Design review of a minibinder against a bacterial YgiT-type zinc finger domain-containing protein

The target is a bacterial YgiT-type zinc finger domain-containing protein, modelled with this sequence: MTTNFRQETFIEQNVTYTLEFDGKFFIIENVPARVCQETGESLFSPETVERIQEIIWQNKSPKRVIKTPVY

The starting minibinder is: ENKIKNLIQYEFEGVDEDFAEDFIELIFELLDKYFKDRVVLNLFLKEKDGKIYLSLLLDYKGRARIEKIPSTPEELKKEVVELIKEIAKKLN

A model of the two together, with the target as the first chain:
Amino acid sequence: MTTNFRQETFIEQNVTYTLEFDGKFFIIENVPARVCQETGESLFSPETVERIQEIIWQNKSPKRVIKTPVY
Amino acid sequence: ENKIKNLIQYEFEGVDEDFAEDFIELIFELLDKYFKDRVVLNLFLKEKDGKIYLSLLLDYKGRARIEKIPSTPEELKKEVVELIKEIAKKLN
Repeated sequence: MTTNFRQETFIEQNVTYTLEFDGKFFIIENVPARVCQETGESLFSPETVERIQEIIWQNKSPKRVIKTPVY
Repeated sequence: ENKIKNLIQYEFEGVDEDFAEDFIELIFELLDKYFKDRVVLNLFLKEKDGKIYLSLLLDYKGRARIEKIPSTPEELKKEVVELIKEIAKKLN
């Protein structure tokens, strides 16, 4: 039997998470995550996902806004 | 089964164990069917007061969808099939 599983390594750290929802871009700083060292992908706890959803769906006031070019 | 392509975290609270097993198998099948490349999925089910709540954060190639669906065990599987199809249509 040959296993094709590669072991992924996760480190807990805070990340800046960027997403687009409903035509708006959000940057959420200081998000606790489990980060895959091989790919840079982030996994979040249920509590963290709920917090992200609240920020976006309740349209909470941002601490700052940035300008970015559009091409 | 060789499904290293997707990165999936899931957590079920208060949910019937047989239902949970069937549900996650359905999720794996849907992701394999509708997405060509690796998906990062955070998926949570919570059963409370006779209702079942699905919460997800799906990230595909740096684009994300968030959803929270109040449902029932009887309807959730049908609803998630349509949800995954819609997400894939928007993100592919």

Every structure and binding effect described here is computed rather than measured.

Round 1 applies L7H+F44N+K68E to the starting design, where binder Leu7 rests on target Phe10 and Leu43, binder Phe44 on Ser45, Pro46 and Val49, and Lys68 on Trp57. The variant underperforms badly in silico and is dropped. No reliable pose emerges, plausibly because two hydrophobic contacts turn polar at once.

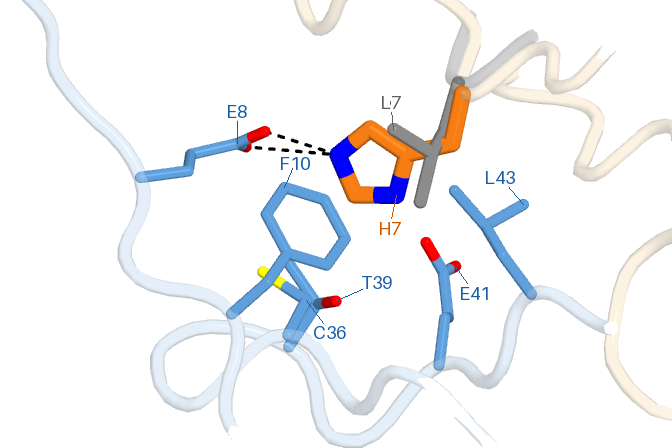
L7H near target Phe10 and Leu43, with the old side chain gray, the new one orange and target residues blue. Only one of the repeated predictions is pictured each time, with dashes for its possible hydrogen bonds; the text follows the consensus of the predictions, so the two can differ.

Round 2 tries Q9R+N42H+K68H. Binder Gln9 and Asn42 both touch target Leu43 and hydrogen-bond to the target's Phe44 backbone; Gln9 also bonds to Arg34, and Lys68 meets Trp57. The calculation strongly disfavors the set. Its placement is uncertain, though an arginine facing target Arg34 could be repelled.

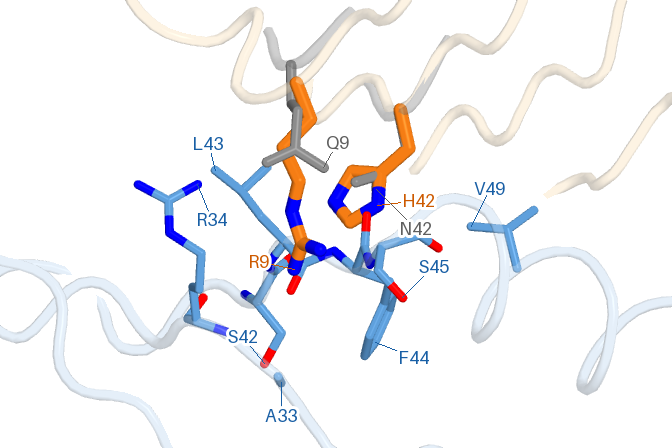
Q9R+N42H laid onto the earlier pose, near target Arg34, Leu43 and Phe44.

In round 3, N2E+R38K+S55N, binder Asn2 has no steady partner, Arg38 forms salt bridges with target Glu8 and Glu41, and Ser55 hydrogen-bonds to target Gln53. The predicted result is level, so the start remains the current lead. Lys38 keeps only the Glu41 bridge and Asn55 still reaches Gln53, while a new bridge from binder Arg63 to target Glu20 may offset the loss.

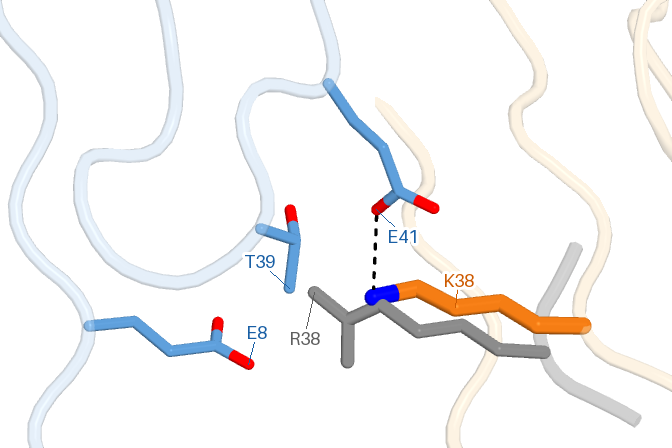
R38K beside target Glu8 and Glu41.

Round 4 makes I8V, at a first-strand position without steady target contact. The calculation is indifferent, and Ile8 stays. Valine does not engage the target either.

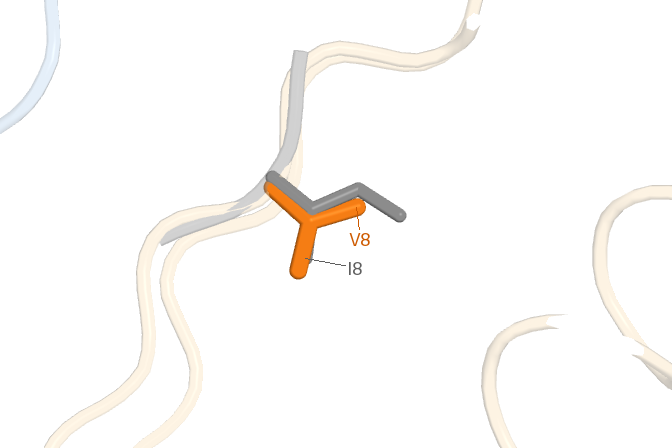
I8V, with no target residue close enough to draw.

Round 5, Q9S+V40L+L57Q, changes the hydrogen-bonding Gln9, Val40 against target Glu41, and Leu57 against target Tyr17, Phe44 and Val49. It is heavily disfavored by the calculation. No dependable complex is modelled; glutamine may be too polar for that hydrophobic patch, but the mutations cannot be separated.

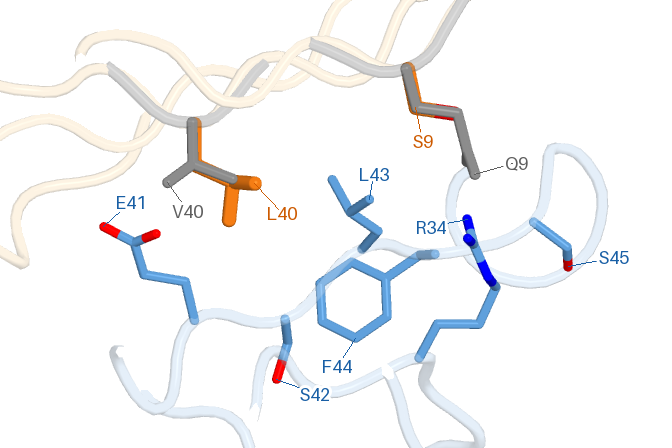
Q9S+V40L laid onto the earlier pose, near target Arg34, Glu41 and Leu43.

Round 6 tests N42L alone, replacing the asparagine that touches target Leu43 and bonds to the target's Phe44 backbone. It underperforms by a wide margin in silico, with no trustworthy pose. Leucine is similar in size but lacks the amide, which suggests that this hydrogen bond matters.

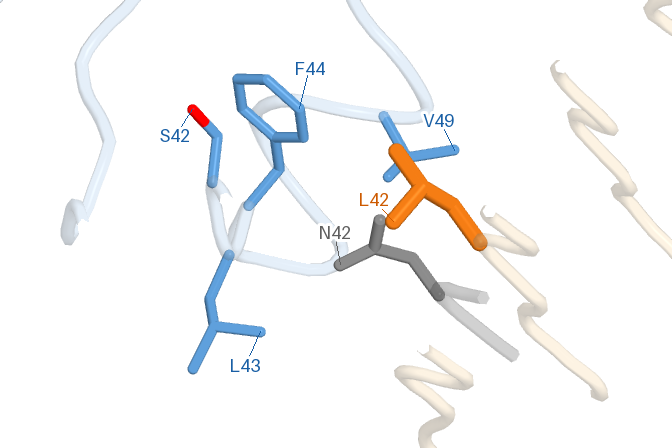
N42L near target Leu43, Phe44 and Val49.

Round 7 brings L7I+Q9F+E11W to the first strand, where Leu7 meets target Phe10 and Leu43, Gln9 bonds to target Arg34 and Phe44, and Glu11 lies against Pro46. The calculation disfavors it. Both new aromatic rings reach target Met1, but Ile7 loses Phe10 and Phe9 cannot make glutamine's hydrogen bonds, apparently a poor exchange.

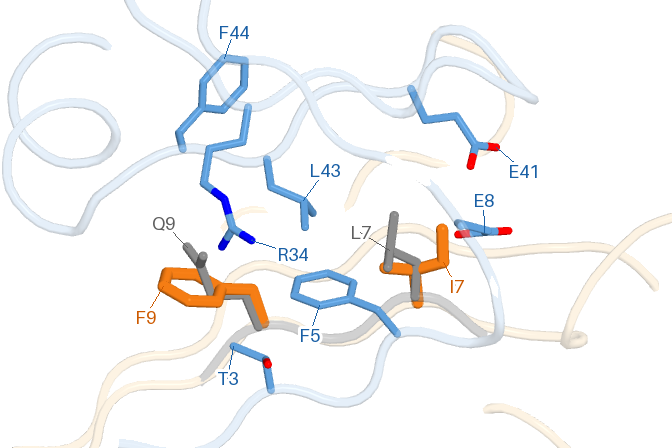
L7I+Q9F near target Arg34, Leu43 and Phe44.

Round 8, Q9N, shortens that same glutamine by one carbon. The variant outperforms the start in silico and becomes the current lead. Asn9 keeps the old contacts and adds a hydrogen bond to target Thr2; elsewhere, binder Arg63 bridges to Glu20 and Asn42 leaves Leu43. The shorter amide may hold the same bonds with less flexibility to give up.

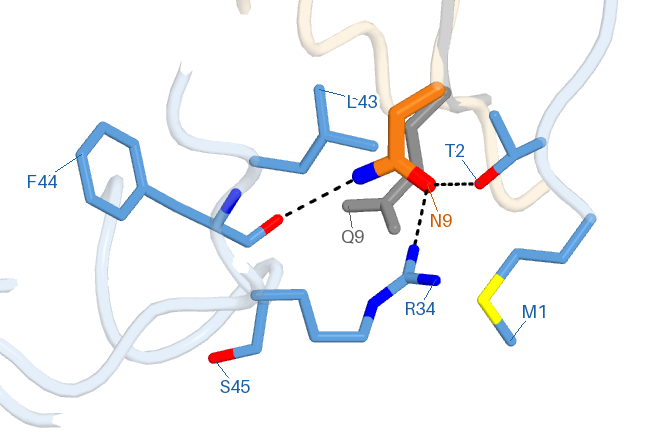
Q9N among target Thr2, Arg34, Leu43 and Phe44.

Round 9 makes F44L, replacing the binder ring that covers target Ser45, Pro46 and Val49. This is strongly disfavored by the calculation. Leucine retains only Pro46, so the ring's breadth is probably needed across the start of this target helix.

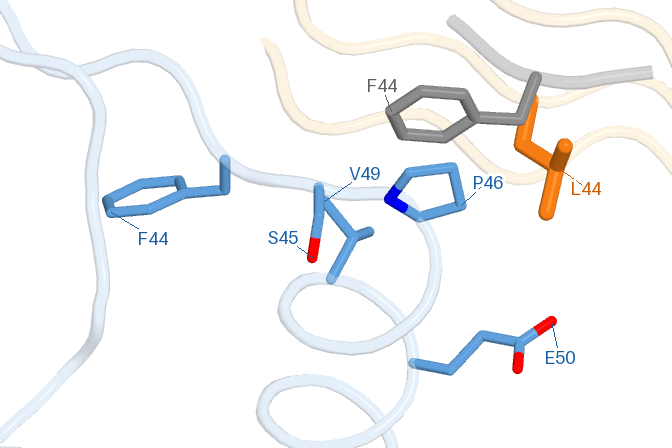
Binder F44L facing target Ser45, Pro46 and Val49.

Round 10, S55T, adds a methyl group to the serine bonded to target Gln53. It roughly ties the current lead in silico and is not kept. Threonine exchanges the hydrogen bond for contact with target Val49, seemingly an even trade.

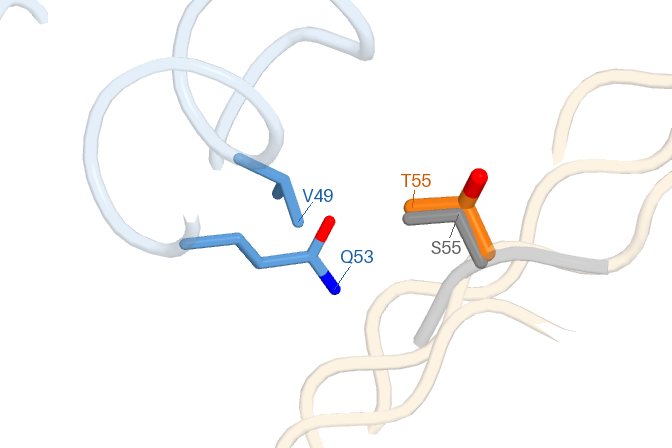
S55T near target Val49 and Gln53.

Round 11 places I66P in the fourth strand, where isoleucine nestles among target Phe21, Gln53, Ile56 and Trp57. The calculation favors it, and it joins Q9N in the current lead. Proline keeps those partners, while binder Leu57 gains target Ile52 and Lys68 gains Gln53. Its compact ring may let neighboring residues settle closer to the target helix.

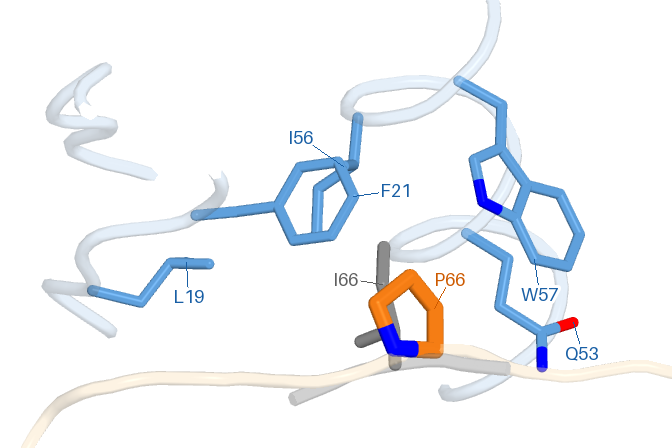
I66P among target Phe21, Gln53, Ile56 and Trp57.

Round 12 tries Y10S, removing a tyrosine with no lasting target contact. The prediction hardly moves, and Tyr10 stays. Ser10 hydrogen-bonds to the backbone of target Met1, and binder Ile8 and Phe28 engage Thr3, but contacts with a possibly mobile chain end may be worth little.

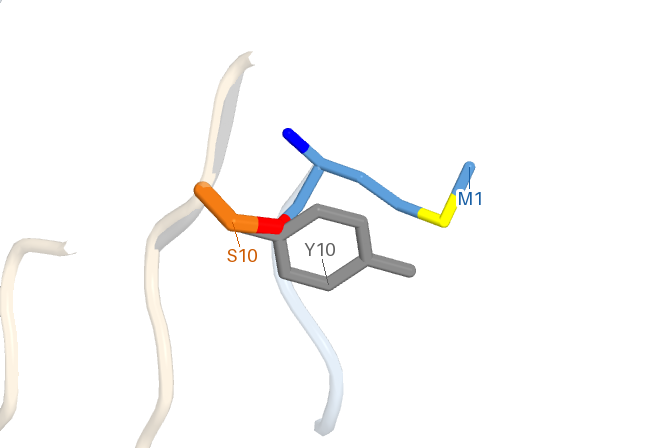
Y10S beside target Met1.

Round 13, I24V, trims a binder helix residue with no steady target partner. The computed outcome is unchanged, and the mutation is set aside. Valine likewise stays off the target, and binder Pro66 loses contact with Gln53 at no evident cost.

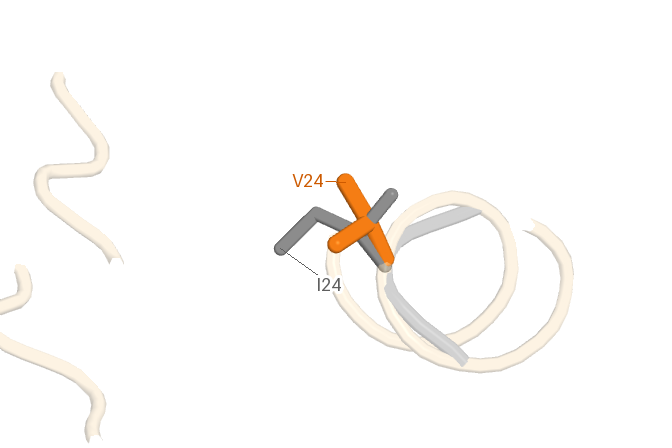
I24V, with no target residue within drawing range.

Round 14 combines I4H+I24V+R65F. Of the old residues, only Arg65 has a steady partner, target Phe21. The combination outperforms the current lead in silico, and all three mutations carry forward. His4 grazes target Thr3 and Asn4, and Phe65 lies against Phe21. Binder Lys68 gains a salt bridge to Glu50, while Arg63 loses its bridge to Glu20 and Arg38 nears the like-charged target Arg6. Aromatic pairing may help, and I24V was neutral alone, but no single mutation can be credited.

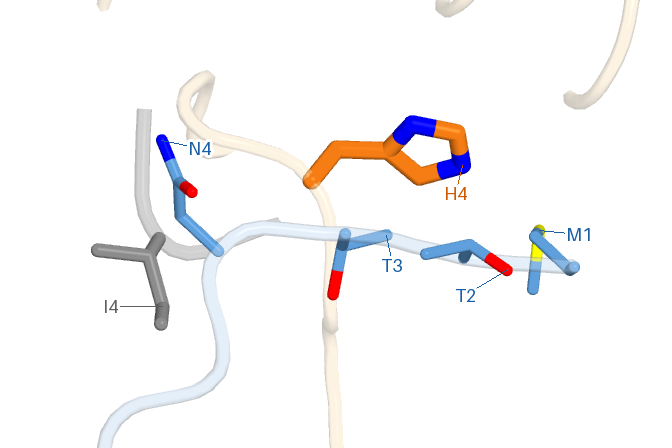
I4H near target Thr3 and Asn4, with the old binder laid onto the new pose.

Round 15, A64M, enlarges an alanine that touches target Leu19 and pairs backbone to backbone with Glu20. The variant underperforms in silico. Methionine additionally reaches target Tyr17 and Ile56, but binder Leu57 loses Tyr17, Phe65 loses Phe21, and Lys68 loses its Glu50 bridge. The extra bulk probably displaces its neighbors.

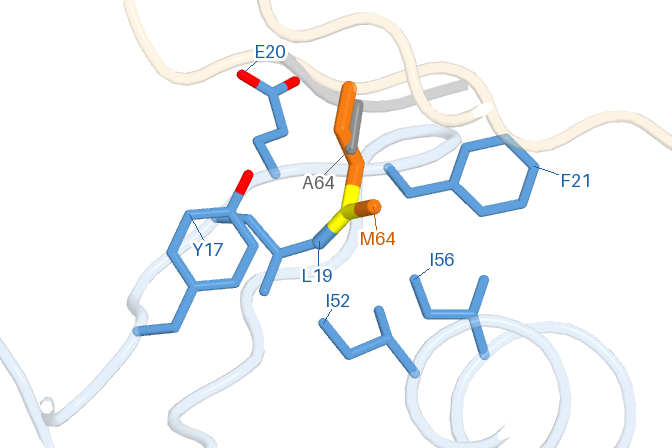
A64M among target Tyr17, Leu19, Glu20 and Ile56.

Round 16 is N42T+L57E+F65Y. Binder Asn42 bonds to the target's Phe44 backbone, Leu57 sits against target Tyr17, Phe44, Val49 and Ile52, and Phe65 meets Phe21. The calculation disfavors the set sharply and cannot place it reliably. A buried charge at 57 and the missing amide at 42 are both plausible causes.

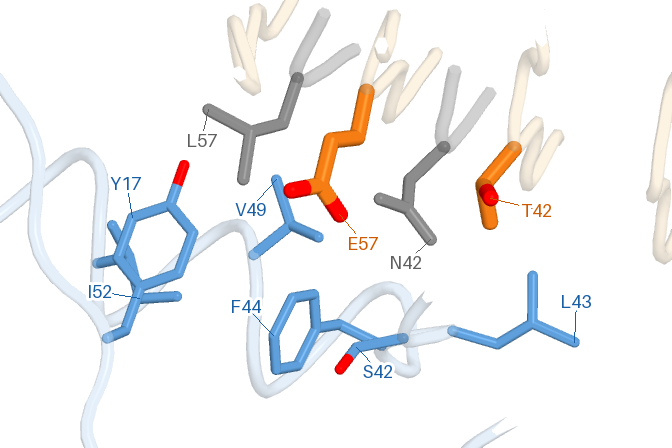
N42T+L57E near target Tyr17, Phe44, Val49 and Ile52.

Round 17 repeats Y10S on the current lead, where Tyr10 still lacks a steady partner. Again the result is level in silico, and tyrosine is retained. Ser10 bonds to the backbone of target Met1, while binder Phe65 slips off Phe21, perhaps cancelling any gain.

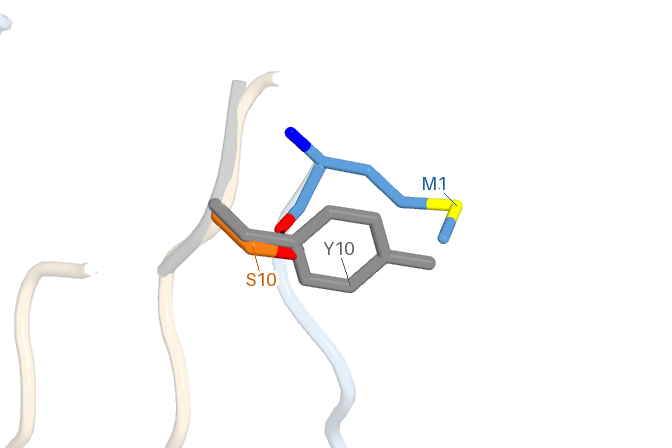
Y10S next to target Met1.

The best design comes from round 14 and carries I4H+Q9N+I24V+R65F+I66P. It far outperforms the start in silico, with a confidently predicted interface. Its sequence is: ENKHKNLINYEFEGVDEDFAEDFVELIFELLDKYFKDRVVLNLFLKEKDGKIYLSLLLDYKGRAFPEKIPSTPEELKKEVVELIKEIAKKLN

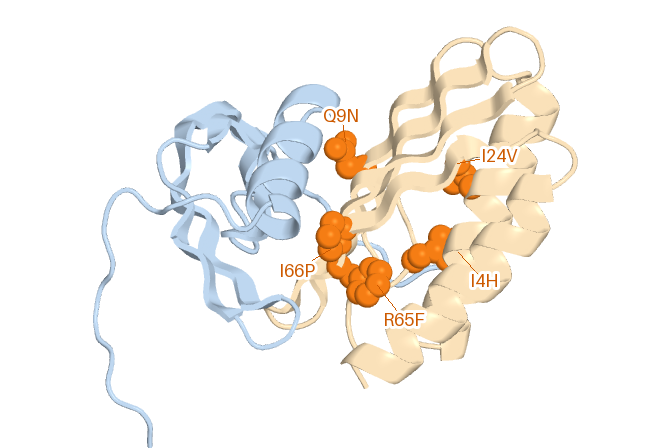
The final complex, with the target pale blue, the binder pale orange and side chains that differ from the start as orange spheres.

The predictions favor a binder sheet that offers short amides to the target's Phe44 backbone, from Asn42 and from Asn9, which also bonds to Arg34. Beside these they favor fitted hydrophobic side chains: a broad ring at binder position 44 over target Ser45, Pro46 and Val49, a small alanine at 64 against Leu19, and a compact proline at 66 against Phe21, Ile56 and Trp57. Binder Leu7, Leu57, Phe65 and Lys68 also appear well suited, though they were changed only in combinations. Position 55 tolerates similar polar residues, and added bonds to the target's amino terminus bring no clear predicted benefit. The changes to avoid are removing the amides at 9 or 42, shrinking 44, enlarging 64 and, less certainly, putting polar or charged groups at 7 or 57.